A binder for this site on RimI, a ribosomal protein S18 acetylase from Bacillota, faces a mixed chemical problem. The surface is built largely from loops and is rich in carboxylates, which are costly to strip of water, yet it also exposes aromatic rings that invite nonpolar packing. All structures and outcomes below were computed, and none was measured experimentally.

Target sequence: MRVIEKATAKDKDDVLKLYKAQLGREYCPWNEYYPTMEEIDFDLSRDALLVMREDGKIIAAISIDDDDSVNNLECWTDELQPGGELSRLAVSPDCQGKGFAKAMIEKGLEELKNRSYKSLHFLVNRNNLKALKCYSAFPFNKVGECELYEQPMLCYEMEL

Starting 76-residue minibinder: SDREEAEKILQALTFKLARGPRAVSRETVLRLFEKAADLLRKAGLDVQDVLDEFGRILEREKAPEYAELYEEVMGR

Modelled complex:
């Protein structure tokens, strides 16, 4: 009764509600103007939005992103390019602590590999200890640091 | 506050523009920018600082297709 799958256009409203439920959470830079339906449409146009559905209800989402500000950082390993990015990870506030964030990341990694990316790369705010604890379950390598979107970021990479 | 709301809009524009014109329409960029500028005018703040920040966002995100918006907003 629980499945992770690619979203379709019928899921847009429910995904937007899930994103808006994240507003105000610690280390979440999102607000009323981002993310919106435009980000959902962008992801759908690339078949790049994955959702966890339980009993017909969307309880988590993750996106394969295409952010040139991240992709163009100099810290990524040249021989591991092209690298793909996972972003906009969201888990319903009612479903925290159940390993769903990890499950979404695992499915995202599978999708990146299916798209022939050689690596995953992503940024995380260095003060977001909860996220860092979640990521410690994966063999991610810290390959740099930067400031992006006015946040102090760690740059992580993993060969796929 | 009106200033805080304008700053939220400018931050959101940074996120949207980073993914290029496929991810955000010109109409949305213009509408959000005009809203931020209107909020700053209401707060009695210098619109030039907003215009400078918008220009910096466009330059950083390498979004030349929005250069006409920058010129229109800058009045130059």
């Amino acid at each position: 009764m629980r499945v992770i799958e690619k979203a379709t256009a019928k899921d847009k409203d429910d995904v937007l509600k899930l994103y808006k439920a994240q507003l105000g959470r610690e280390y979440c830079p999102w607000n009323e103007y981002y993310p919106t339906m435009e980000e959902i449409d962008f992801d759908l146009s690339r078949d790049a939005l994955l959702v966890m559905r339980e009993d017909g209800k969307i309880i988590a989402a993750i996106s394969i992103d295409d952010d040139d500000s991240v992709n163009n950082l100099e810290c990524w390993t040249d021989e591991l390019q092209p690298g793909g990015e996972l972003s906009r990870l969201a888990v319903s506030p009612d479903c925290q602590g159940k390993g769903f964030a990890k499950a979404m990341i695992e499915k995202g990694l599978e999708e990146l590999k299916n798209r022939s990316y050689k690596s995953l790369h992503f940024l995380v705010n260095r003060n977001n200890l909860k996220a860092l604890k979640c990521y410690s379950a994966f063999p991610f390598n810290k390959v740099g640091e930067c400031e992006l979107y006015e946040q102090p970021m760690l740059c992580y990479e993993m060969e796929l | 506050s009106d200033r805080e709301e304008a700053e939220k809009i400018l931050q959101a524009l940074t996120f949207k523009l980073a993914r290029g014109p496929r991810a955000v329409s010109r109409e949305t960029v213009l509408r959000l920018f005009e809203k931020a500028a209107d909020l700053l005018r209401k707060a009695g703040l210098d619109v030039q600082d907003v215009l400078d920040e918008f220009g910096r966002i466009l330059e950083r995100e390498k979004a030349p297709e929005y250069a006409e918006l920058y010129e229109e907003v800058m009045g130059r």

The binder's first helix initially lay across target Y33, Y34 and Y149 and reached the acidic stretch from D65 to D68. Each round altered the parent, meaning the best design up to that point.

## Round 1: R19Q/E61Y

R19Q/E61Y came out ahead in the prediction. In helix 1, R19 had formed salt bridges with target D65 and D67 but lay near the like-charged R88. Neutral glutamine hydrogen-bonded to D65, R88 and the D66 backbone, plausibly relieving repulsion. In helix 3, Y61 traded a hydrogen bond to target S69 for packing on L148 and a bond to the Y149 backbone. Both were carried forward, their separate contributions unresolved.

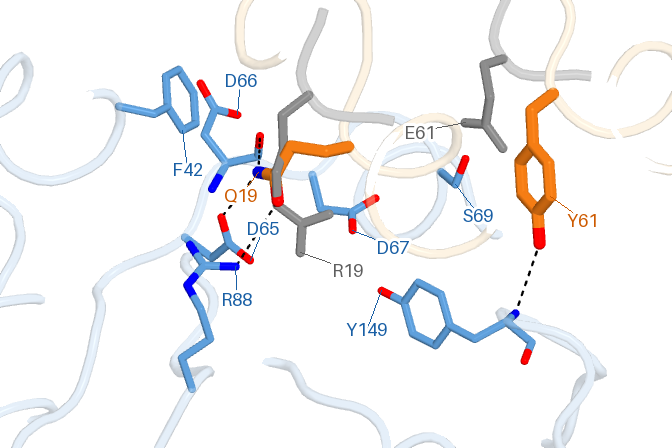
R19Q/E61Y near target D65, R88 and Y149, with old side chains gray, new ones orange and target residues blue. Dashes in these pictures mark polar contacts in a single prediction; the description keeps to bonds found in a majority of the models.

## Round 2: K8R/A18I

K8R/A18I was expected to hurt. In helix 1, R8 kept the salt bridge to target E32 but stopped packing on Y33. I18 packed on target D67 instead of Y149 and lost a backbone-to-backbone bond with S69, suggesting that a branched side chain fitted poorly.

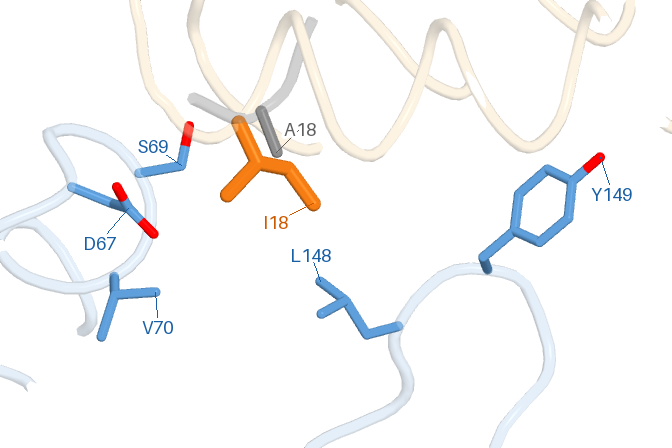
A18I near target D67, S69 and Y149.

## Round 3: E5F/Q19L

E5F/Q19L fell far behind in the prediction. The variant could not be placed reliably, so its contacts were unknown. Neither new side chain could reproduce the hydrogen bonds from E5 to target Y33 or from Q19 to target D65 and R88, a possible cause.

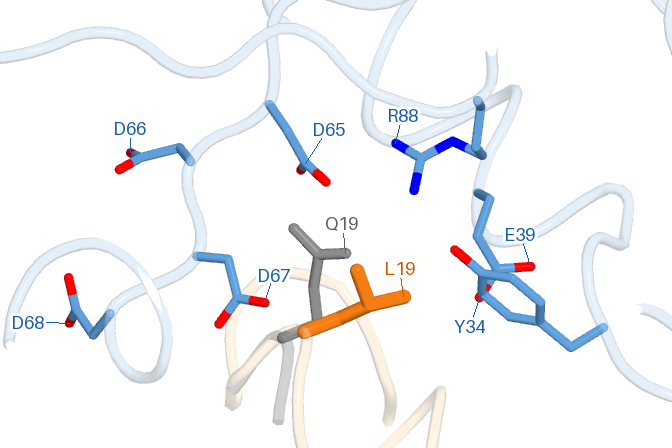
Q19L near target D65, D67 and R88.

## Round 4: A23S/K35L

The prediction put A23S/K35L behind the parent. Loop residue S23 still packed on target F42, but leucine in helix 2 lost the hydrogen bond from K35 to target Y33 and scarcely reached the ring. Binder Q19 also lost contacts, leaving the cause uncertain.

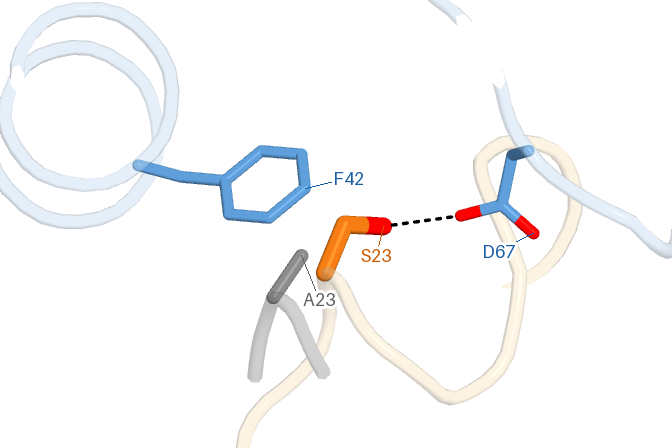
A23S beside target F42 and D67.

## Round 5: R22Y/A23L

R22Y/A23L was expected to hurt badly. Loop residue R22 had formed salt bridges with target D66 and D68, whereas tyrosine found no lasting partner. L23 still packed on target F42, making the lost charge pairing the more evident explanation.

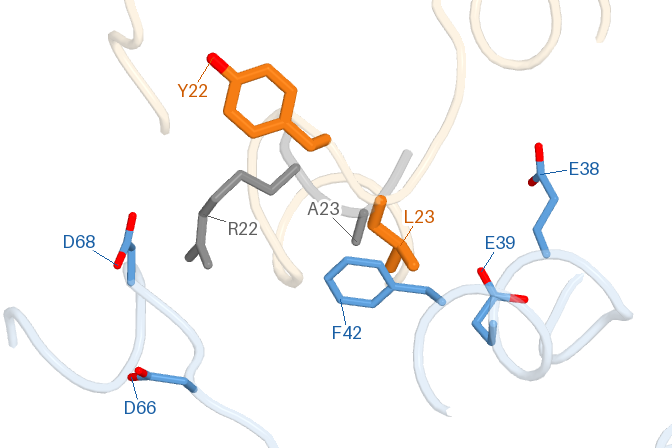
R22Y/A23L near target F42, D66 and D68.

## Round 6: F15S/R22M

F15S/R22M also came out far behind in the prediction. In helix 1, F15 had packed on target P29, Y34 and Y149, but small, polar serine reached only Y34. M22 lost both salt bridges and merely grazed target F42. Either loss could have been responsible.

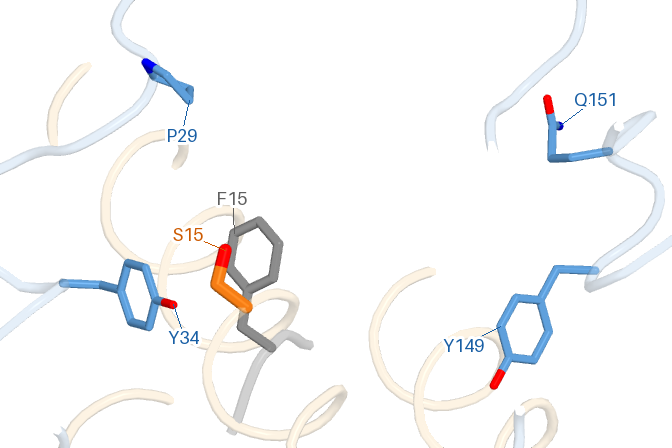
F15S near target P29, Y34 and Y149.

## Round 7: Q11D/K16F

Q11D/K16F was expected to hurt severely. No dependable binding geometry emerged. In the parent's first helix, Q11 had hydrogen-bonded to the target Y149 backbone, while K16 had bonded to target T36 and paired with E38 and E39. Removing a cation and adding an anion probably suited this acidic surface poorly.

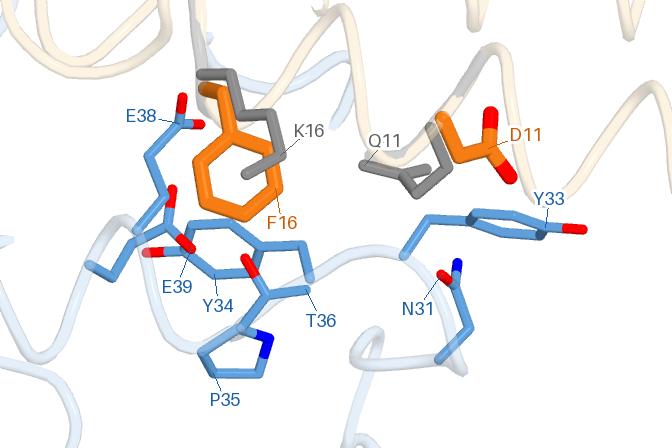
Q11D/K16F laid onto the parent's pose, near target T36, E38 and E39.

## Round 8: F15V/V24R

F15V/V24R came out about level in the prediction and was not adopted. V15 lost target P29 but retained Y34 and Y149, hinting that a smaller hydrophobe could serve. In the loop, R24 only brushed target E38, on which valine had packed, while binder S25 gained a hydrogen bond to it.

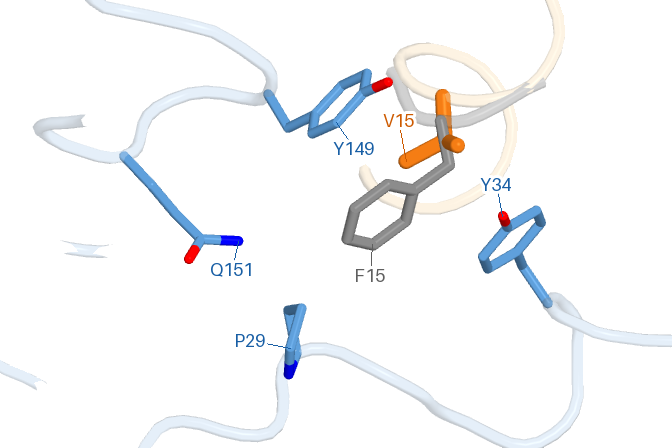
F15V near target P29, Y34 and Y149.

## Round 9: A18R/Q19R

A18R/Q19R was expected to hurt. R18 gained a salt bridge with target D67 but lost alanine's backbone bonds to S69. R19 paired with target D65 while again approaching R88. The added salt bridges apparently did not offset the lost hydrogen bonds and renewed repulsion.

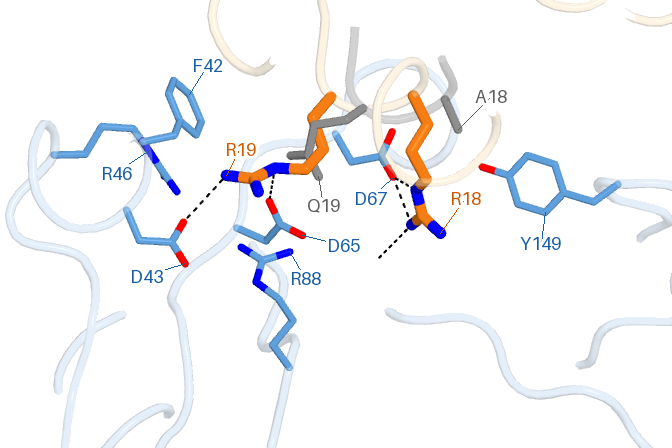
A18R/Q19R near target D65, D67 and R88.

## Round 10: I9Y/Q19R

In the prediction, I9Y/Q19R finished far behind. In helix 1, Y9 extended isoleucine's packing on target Y33 to N31, but binder A12 lost contact with target Y34 and K35 with Y33, perhaps displaced by the larger ring. R19 again met both D65 and R88 of the target.

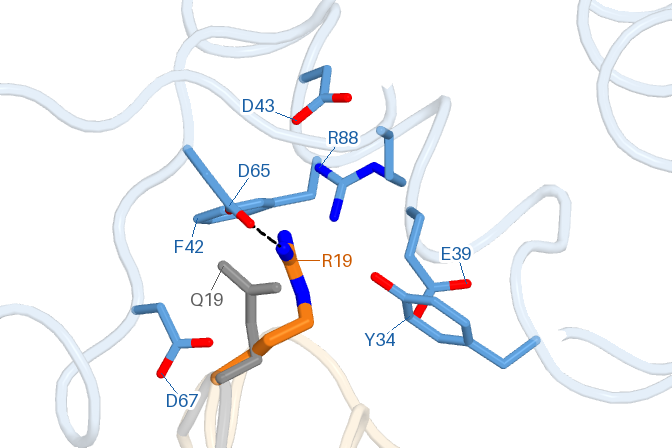
Q19R near target F42, D65 and R88.

## Round 11: L40K/E53R

L40K/E53R was expected to help, and became the new parent. Position 40, in helix 2, made no persistent target contact with either residue. In helix 3, E53 had also lacked a partner, whereas R53 formed a salt bridge with target E150. That bridge was the likelier source of the gain, although both substitutions made the binder more positive toward an acidic site.

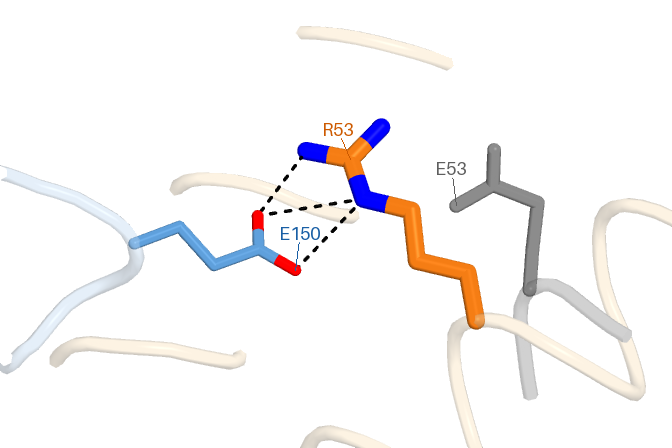
E53R beside target E150.

## Round 12: D46E/K62F

D46E/K62F came out behind in the prediction. Neither loop position touched the target consistently before or after, so the contacts offered no explanation.

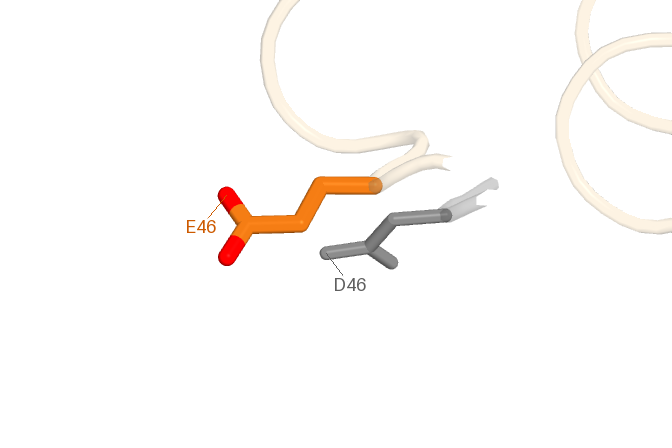
D46E, with no target residue close enough to draw.

## Round 13: F15M/Q19R

F15M/Q19R was expected to hurt. Methionine preserved packing on target P29, Y34 and Y149. R19 paired with target D43 and D65 but lay near both R46 and R88, again suggesting that a cation was awkward in this mixed-charge patch.

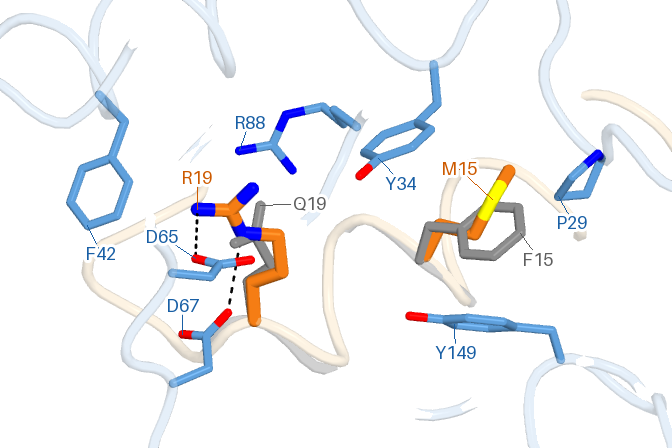
F15M/Q19R near target Y34, D65, R88 and Y149.

## Round 14: A18R/A23G

The prediction placed A18R/A23G far behind. R18 formed salt bridges with target D67 and E85 but again lost the S69 backbone bonds. Glycine removed the methyl group that had packed on target F42, and may also have loosened the loop.

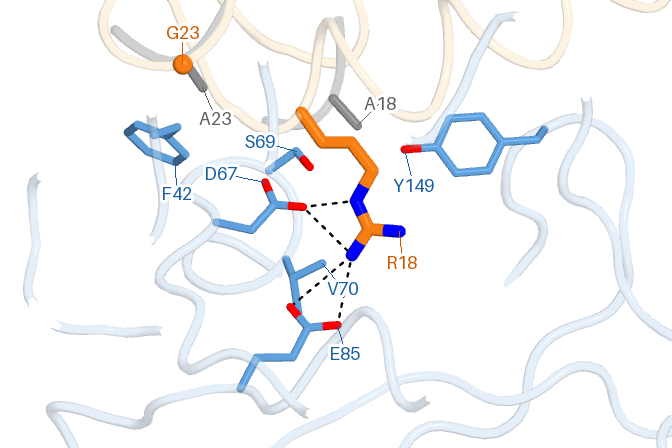
A18R/A23G near target F42, D67, S69 and E85.

## Round 15: F15M/A18R

F15M/A18R was likewise expected to hurt. M15 packed on target P29, W30 and Y34 but left Y149. R18 once more exchanged the bonds to target S69 for salt bridges with D67 and E85, consistent with close backbone approach mattering more here than charge.

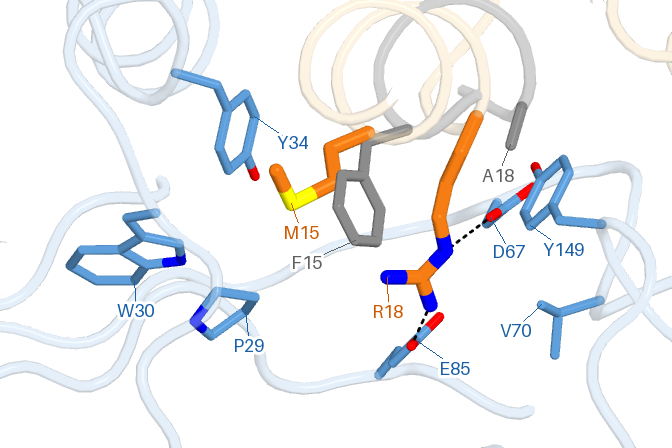
F15M/A18R near target W30, D67, E85 and Y149.

## Round 16: E5L/R22Y

E5L/R22Y came out far behind in the prediction. L5 still packed on target Y33 but could not hydrogen-bond to it. Y22 gave up the salt bridges to target D66 and D68 for a glancing contact with F42, reinforcing the inference that this position needed a cation.

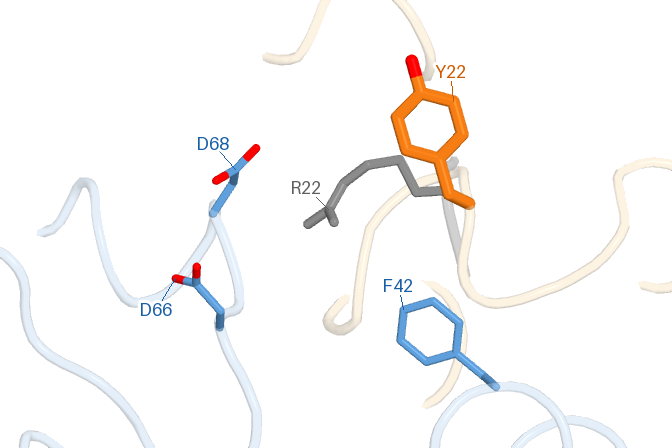
R22Y near target F42, D66 and D68.

## Round 17: Q19Y/G20K

Q19Y/G20K was expected to hurt. Y19 kept a hydrogen bond to target D65 and added packing on F42 and D67. K20, replacing a loop glycine that had hardly touched the target, bonded through its backbone to D67 and D68. However, binder R22 lost both salt bridges and A18 a bond to target S69, perhaps because the loop had shifted.

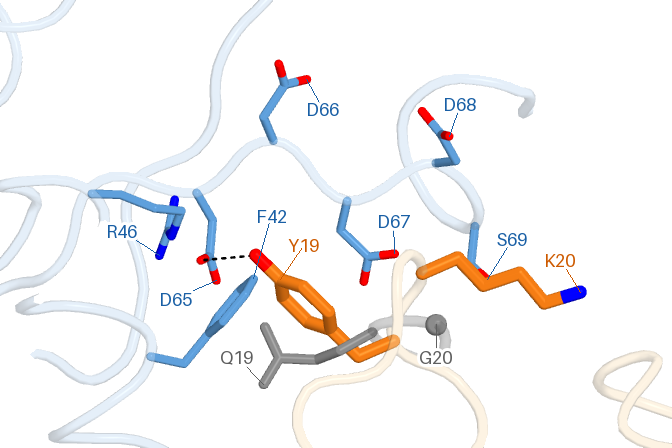
Q19Y/G20K near target F42, D65, D67 and D68.

## The resulting design and its interface

The best design, from round 11, carried R19Q/L40K/E53R/E61Y. It came out far ahead of the start in the prediction, with a confidently modelled interface.

Final sequence: SDREEAEKILQALTFKLAQGPRAVSRETVLRLFEKAADLKRKAGLDVQDVLDRFGRILERYKAPEYAELYEEVMGR

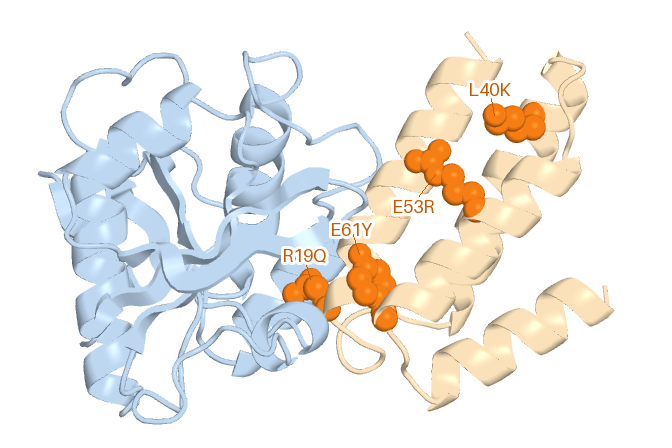
The final complex, with the target pale blue, the binder pale orange and substituted side chains as orange spheres.

Because substitutions came in pairs, preferences at single positions remained inferences. The predictions favored a first helix laid along the target's tyrosines, with binder I9 and A12 on Y33 and a hydrophobe at position 15 against Y34 and Y149. They favored hydrogen-bonding side chains at binder positions 5 and 35 for target Y33, and at 11 for the Y149 backbone, where binder Y61 also bonded while packing on L148.

Positive charge was favored where it met carboxylates: binder K16 at target E38 and E39, R22 at D66 and D68, and R53 at E150. Between target D65 and R88, however, neutral, polar Q19 was preferred. Small alanines suited binder position 18, beside target S69, and position 23, against F42.

The changes to avoid, according to the predictions, were removing the cation at binder position 16 or 22, enlarging position 18, placing serine at 15, and putting arginine or a bulky hydrophobe at 19.